# Substitutions in a minibinder against an Evansella thioredoxin family protein

The starting design is an 82-residue helical minibinder whose position on the target cannot be modelled with confidence. The target is a thioredoxin family protein from Evansella, or possibly one domain of it. All structures and binding effects described here are computed, and none is measured.

Target sequence: MEKTESVEEIRSIIKEEEKVLLLIKTSNCSVCTAVEQQLDEFLHEREGLKAVKINIKDDQKVSGEYMVLTAPAVILFFHGKEIWRGARFISFSEMEQVLLKLG

Starting design: SMLPVRRGVRRLETISNRLEARFDKGELSAADLASFEAQLQQVFKDFWKEYKKDDALIDAMWNAYEESMNGFLAVEAAWYNQ

Modelled complex:
């Protein structure tokens, strides 16, 4: 999963890629670490989904830009538009259902 | 001026102190936890709405909010393990 360090970098990727998964995390967060590991496993069997992560410590404006008030958060974008998000207790089954509907 | 951040911190502290008092007394419900989480979140939402163009104020307020939210999550974890 590719690390990003700014809101500007994230905006560019969301604009350029058809399907984007964004993980927003914080430091010293064991739940964030567990979700990231689960995401890496989830993504291993998938193609056509650009996955990126950001730690809020690297750019605090990420919290307000995406209104992420509890980490971890996972947001799916399709053609530059947010289509789904999960926070804290991420439902991988919901995420999979949303991705299946995109084709 | 950091006055808006100090006001925000006082709001966060008031909420956190009430949460901890209710937890220490064994008086938290799941609905209470959701309410305290929403109250902490609302402090940052209100702050963002007014000060989002000031990077220094946002950075400072996010750091304070994150500390309070981490405290909430610790209480919530302890609550689930009772």
């Amino acid at each position: 999963m590719e690390k990003t360090e700014s809101v500007e970098e994230i905006r560019s990727i969301i604009k350029e890629e058809e399907k984007v998964l964004l993980l927003i995390k914080t430091s010293n967060c064991s739940v964030c670490t567990a979700v990231e590991q689960q995401l890496d496993e989830f993504l291993h069997e998938r193609e056509g989904l650009k996955a990126v992560k950001i730690n809020i410590k690297d750019d605090q404006k990420v919290s307000g830009e995406y209104m992420v008030l509890t980490a971890p958060a996972v947001i799916l974008f399709f053609h530059g538009k947010e289509i789904w998000r999960g926070a804290r207790f991420i439902s991988f089954s919901e995420m999979e259902q949303v991705l299946l509907k995109l084709g | 001026s950091m006055l808006p951040v100090r006001r925000g911190v006082r709001r966060l502290e008031t909420i956190s102190n009430r949460l901890e008092a209710r937890f220490d007394k064994g008086e938290l419900s799941a609905a209470d936890l959701a309410s305290f989480e929403a109250q902490l979140q609302q402090v940052f939402k209100d702050f963002w709405k007014e000060y989002k163009k000031d990077d220094a104020l946002i950075d400072a307020m996010w750091n304070a909010y994150e500390e309070s939210m981490n405290g909430f999550l610790a209480v919530e974890a302890a609550w689930y393990n009772q």

Each mutant is made from the working design, the best one up to that point, and is compared with it.

## Binder helices 2 and 3

M69V shortens a methionine in binder helix 3 that has no reliably modelled partner. The variant's association with the target is predicted to be weaker than that of the starting design. Its placement remains uncertain, so contacts cannot explain the result, although β-branched valine generally suits a helix less well than methionine.

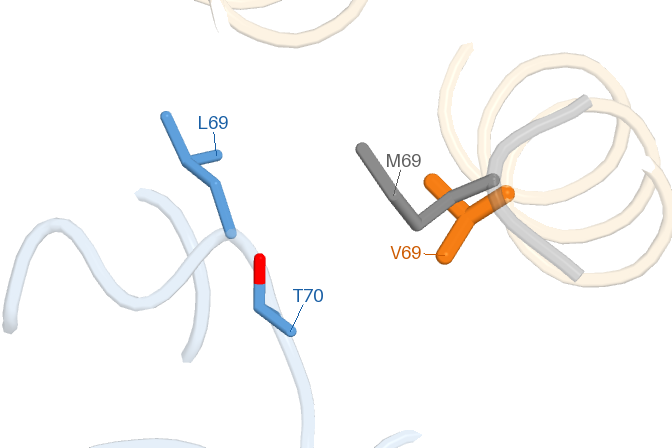
Close-up of M69V near target L69 and T70, with the old side chain gray, the new one orange and target residues blue. In every panel, a dashed line is a polar contact in that particular model; the text follows the consensus of the predictions, so the two can differ.

K45I replaces a helix 2 lysine, also without an assignable contact, with a branched hydrocarbon. The computed binding is weakened relative to the working design. No dependable pose emerges, leaving it unclear whether the lost charge or the altered shape matters.

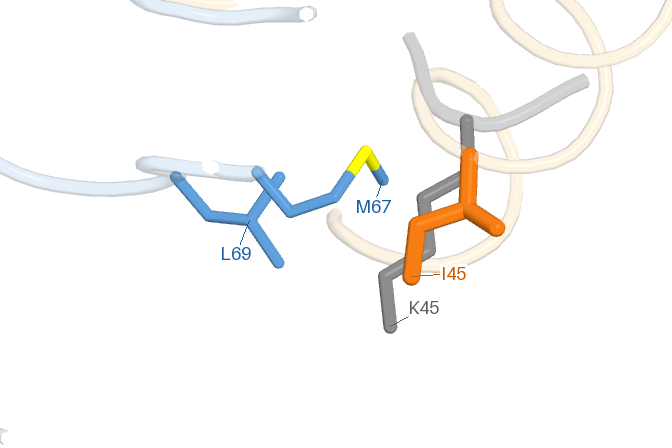
Close-up of K45I with target M67 and L69.

Y65W enlarges an aromatic residue in binder helix 3 whose partners are undefined at this stage. The modelled complex holds together less tightly than that of the working design. The binder still has no settled position. The larger ring may fit poorly, or the tyrosine hydroxyl may be missed.

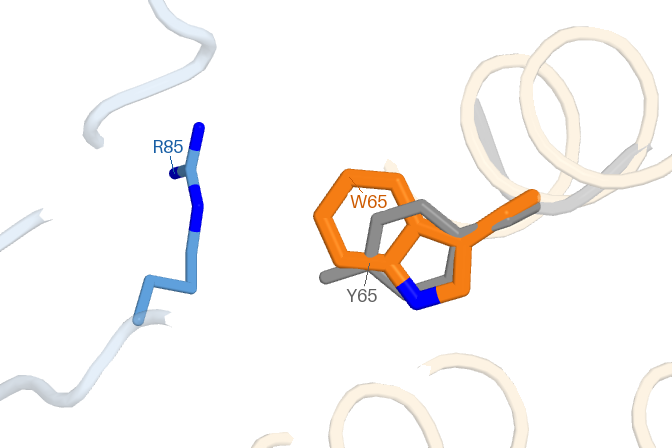
Close-up of Y65W with target R85, the old binder laid onto the new pose.

L73D puts a charge in place of a helix 3 leucine with no established target contact. With it, the binder is expected to underperform the working design. The pose is again unresolved. Aspartate has low helix propensity and removes nonpolar surface, and either could contribute.

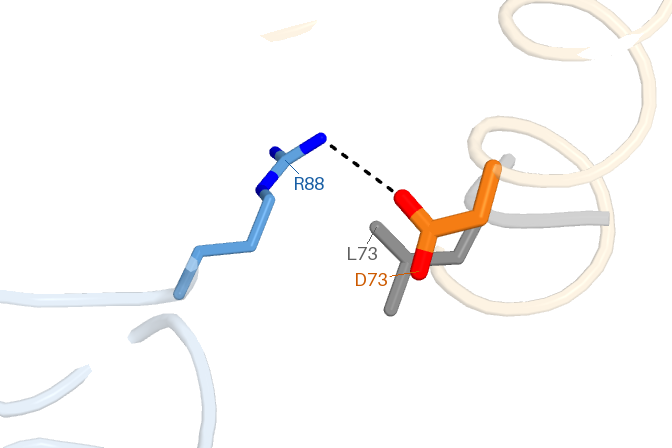
Close-up of L73D with target R88.

E66V removes an acidic side chain from helix 3, where no interaction can yet be assigned. According to the prediction, it makes the binder worse at holding the target. With neither version placed reliably, no structural cause can be identified.

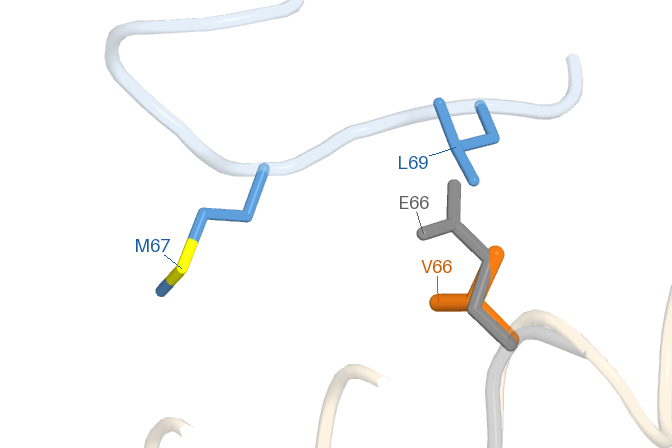
Close-up of E66V with target M67 and L69, the old binder laid onto the new pose.

F44Y adds a hydroxyl to a helix 2 phenylalanine whose contacts are likewise unknown. In this variant, the predicted association is stronger than in the working design, and a defined pose appears. Binder Y44 hydrogen-bonds to target S63 and packs against both S63 and L69. The ring suits the nonpolar leucine, while the hydroxyl probably helps fix the binder's orientation by pairing with the serine. F44Y is carried forward.

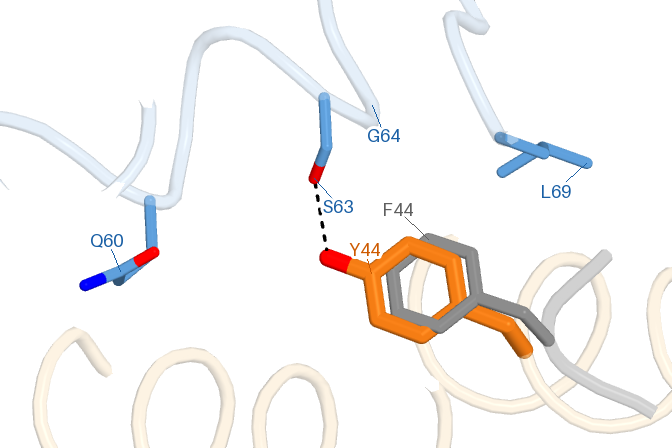
Close-up of F44Y with target Q60, S63, G64 and L69.

## The periphery: binder positions 66 and 49

E66H changes a binder glutamate that, in the new working design, only grazes target T26. Computed binding is greatly weakened, and the mutant can no longer be placed with confidence. So faint a contact does not account for an effect this large, which suggests that the glutamate has some less direct role.

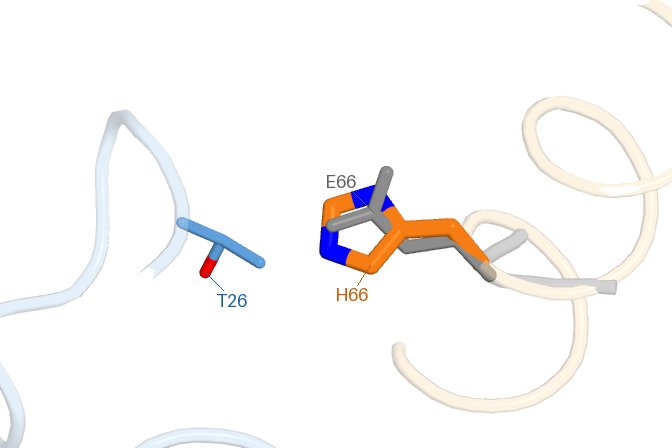
Close-up of E66H with target T26.

E66A trims the same glutamate, with its marginal approach to target T26, to a methyl group. This complex is predicted to be far less tight than that of the working design, and its pose is also uncertain. Alanine is small and favors helices, so crowding or poor helix propensity is unlikely to be the common problem at this position.

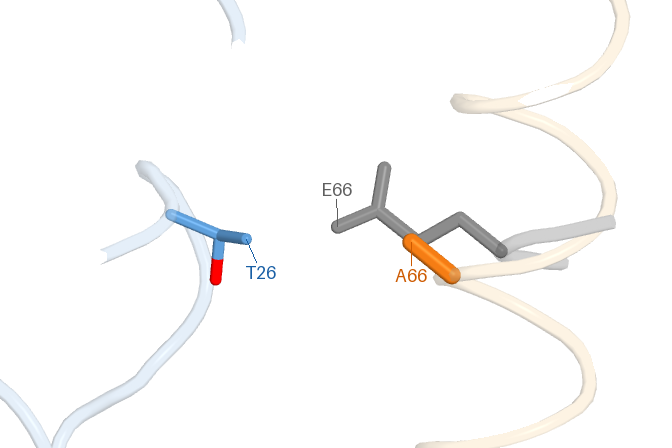
Close-up of E66A with target T26.

K49A removes a helix 2 lysine that makes no persistent contact with the target. With it in place, the binder is expected to outbind the working design. A49 has no steady partner either, so direct contacts do not explain the gain. Alanine may stabilize the helix, or the loss of a positive charge may help at a distance. The working design becomes F44Y/K49A.

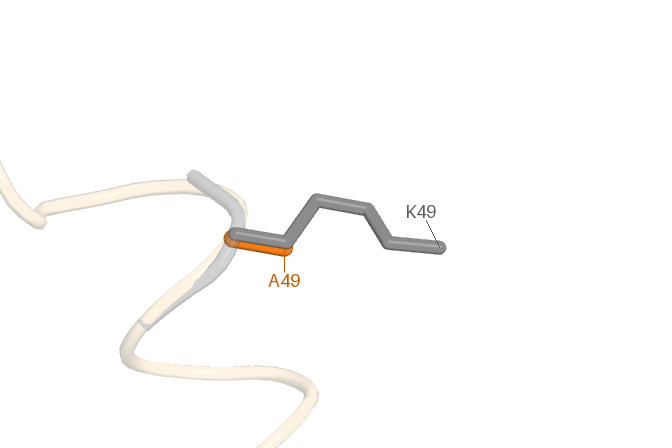
Close-up of K49A, with no target residue near enough to be drawn.

E66Q exchanges the carboxylate that brushes target T26 for a neutral amide of nearly the same size. According to the prediction, this makes the binder much worse at holding the target. Q66 lightly touches target T26 and L69, and binder D59 gains a hydrogen bond to target Q60, neither of which explains the decline. Valine, histidine, alanine and glutamine all lack glutamate's negative charge, making that charge the most plausible requirement, although no salt bridge to the target is seen at this position.

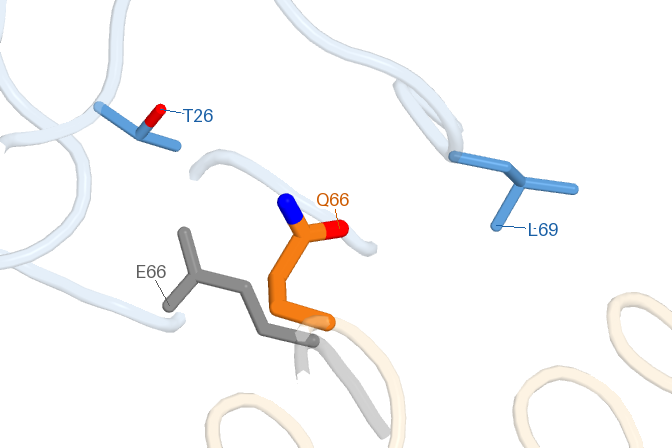
Close-up of E66Q with target T26 and L69.

## Opposite the target's K61–E65 stretch and R88

W48K replaces a helix 2 tryptophan that lies against target K61, G64 and E65. The variant's predicted association is far weaker than that of the working design. K48 only skims target Q60, S63 and G64. Binder Y44 loses its hydrogen bond and packing with S63, and the salt bridge between binder D55 and target K61 disappears, while binder L73 now packs against target R88. These scattered changes suggest that the whole binder shifts without the indole. Glycine has no side chain, so target G64 probably offers a patch of exposed backbone that a flat ring covers better than a flexible lysine.

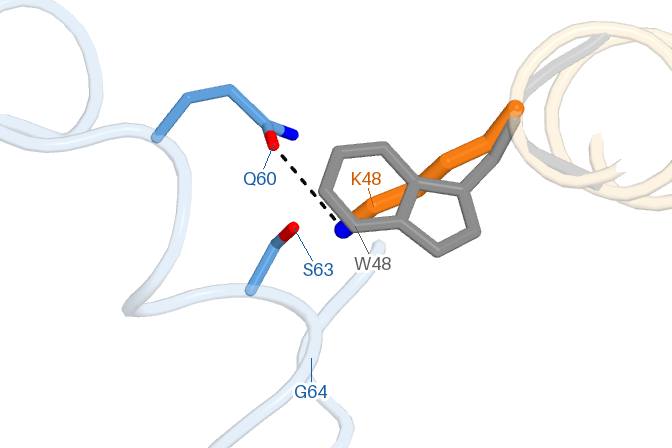
Close-up of W48K with target Q60, S63 and G64, the old binder laid onto the new pose.

W48I substitutes a compact nonpolar side chain for the ring covering target K61, G64 and E65. Computed binding is greatly weakened relative to the working design, and no reliable pose remains. Hydrophobicity alone therefore seems insufficient, with isoleucine probably lacking the breadth to span this part of the target helix.

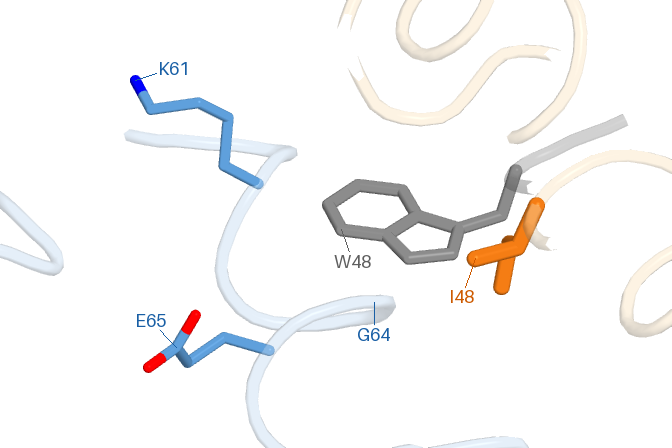
Close-up of W48I with target K61, G64 and E65.

L73Y enlarges the helix 3 leucine, which in the working design just reaches target R88. The modelled complex is less tight than that of the working design. Y73 does pack against R88, but binder E37 loses its salt bridge to that arginine, and binder W62 loses its packing on target L69. The new ring apparently displaces interactions worth more than the one it adds. Together with the earlier L73D, this points to a preference for a nonpolar side chain of moderate size.

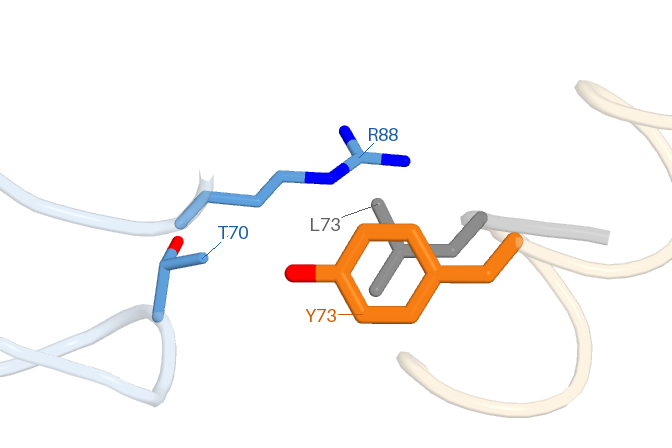
Close-up of L73Y with target T70 and R88.

W48T puts a small polar residue where the tryptophan meets target K61, G64 and E65. With it, the binder is expected to fall far short of the working design, and its position becomes uncertain. Charged, aliphatic and polar replacements all give large predicted losses, consistent with a need for the broad aromatic surface that none of them has.

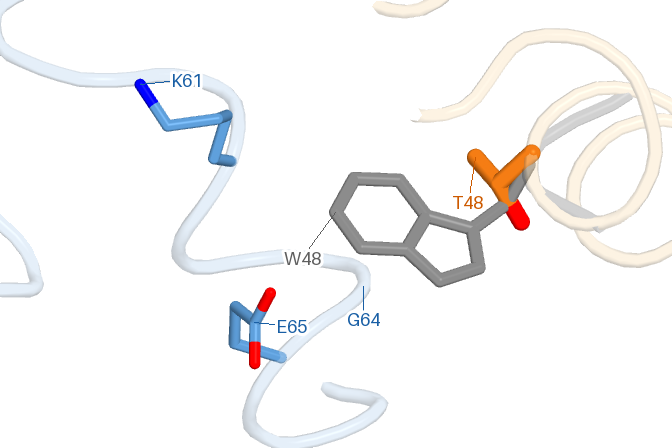
Close-up of W48T with target K61, G64 and E65, the variant laid onto the earlier design's pose.

## The start of binder helix 3, opposite target Q60 and K61

D55S replaces the binder aspartate that forms a salt bridge with target K61. According to the prediction, it leaves the binder much worse at holding the target. S55 makes only glancing contact with the lysine, and binder W62 no longer packs against target L69. A neutral hydroxyl cannot reproduce the charge pair, which probably also keeps this end of the helix in position for the contacts farther along it.

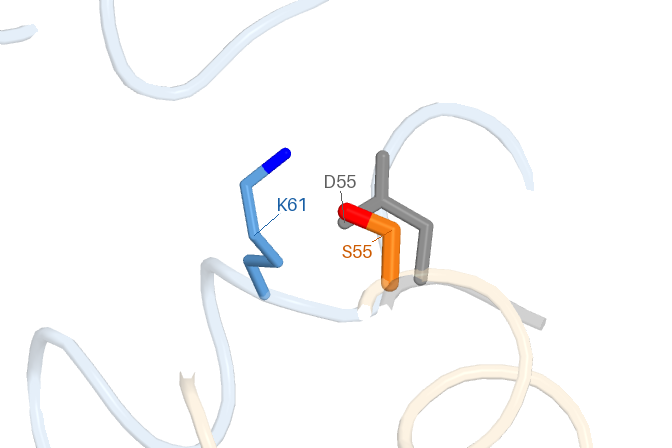
Close-up of D55S with target K61.

D59S makes the same exchange one helical turn later, at an aspartate that rests against target Q60 without a hydrogen bond. In this variant, the predicted association is stronger than in the working design. S59 keeps the packing and adds a hydrogen bond to Q60. Glutamine is neutral and needs no countercharge, so a small hydroxyl may satisfy it at a lower desolvation cost than a carboxylate. D59S is retained.

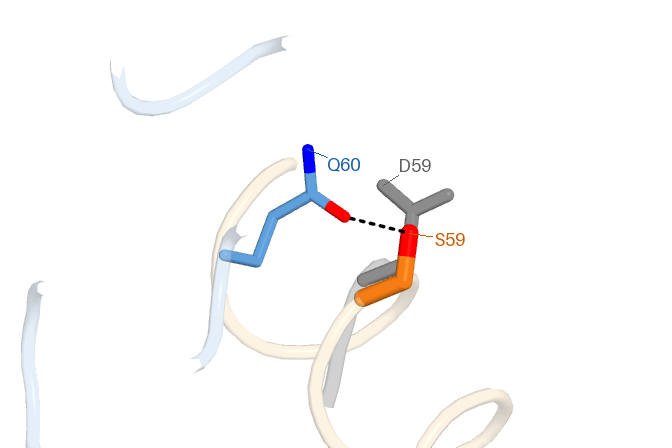
Close-up of D59S with target Q60.

## The complete interface

The best design overall is F44Y/K49A/D59S. It is predicted to bind far better than the starting design, and its interface is modelled with confidence.

Final design: SMLPVRRGVRRLETISNRLEARFDKGELSAADLASFEAQLQQVYKDFWAEYKKDDALISAMWNAYEESMNGFLAVEAAWYNQ

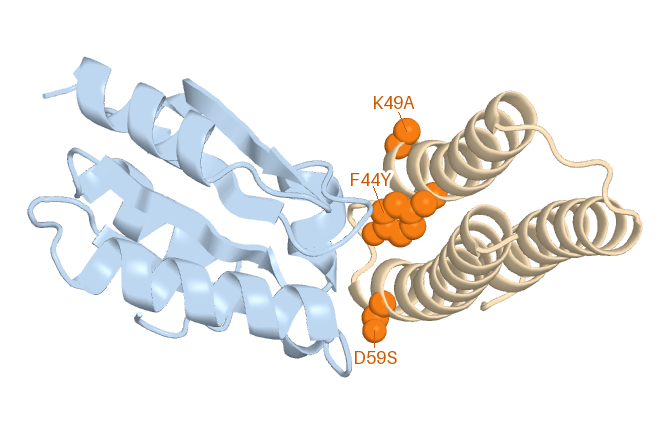
The whole final complex, with the target pale blue, the binder pale orange and the side chains that differ from the start as orange spheres.

The predictions favor a binder that covers the target's Q60–E65 helical stretch and the loop around L69 with aromatic side chains. Binder position 44 favors tyrosine, which combines packing on target L69 with a hydrogen bond to S63. Position 48 favors tryptophan, lying across target K61, G64 and E65. Binder W62 packs against target I56, Q60, S63 and L69, while binder Y65 packs on L69 and hydrogen-bonds to its backbone. Binder Q41 and K45 add packing on target L69, K45 also reaches M67, and binder I58 rests against target Q60 and K61.

Around these contacts, the models favor acidic residues opposite the target's basic ones: binder D55 with target K61, and binder E37 and E76 with target R88. Opposite neutral target Q60, they favor serine over aspartate at position 59. The roles of binder E37, Q41, I58, W62 and E76 are inferred from the modelled structures, as none is substituted.

The predictions also favor glutamate at binder position 66 and alanine over lysine at 49, although direct contacts explain neither preference. They argue against smaller, nonaromatic residues at 48, against removing the negative charge at 55 or 66, and against a bulky ring at 73 that gains contact with target R88 at the expense of an existing salt bridge.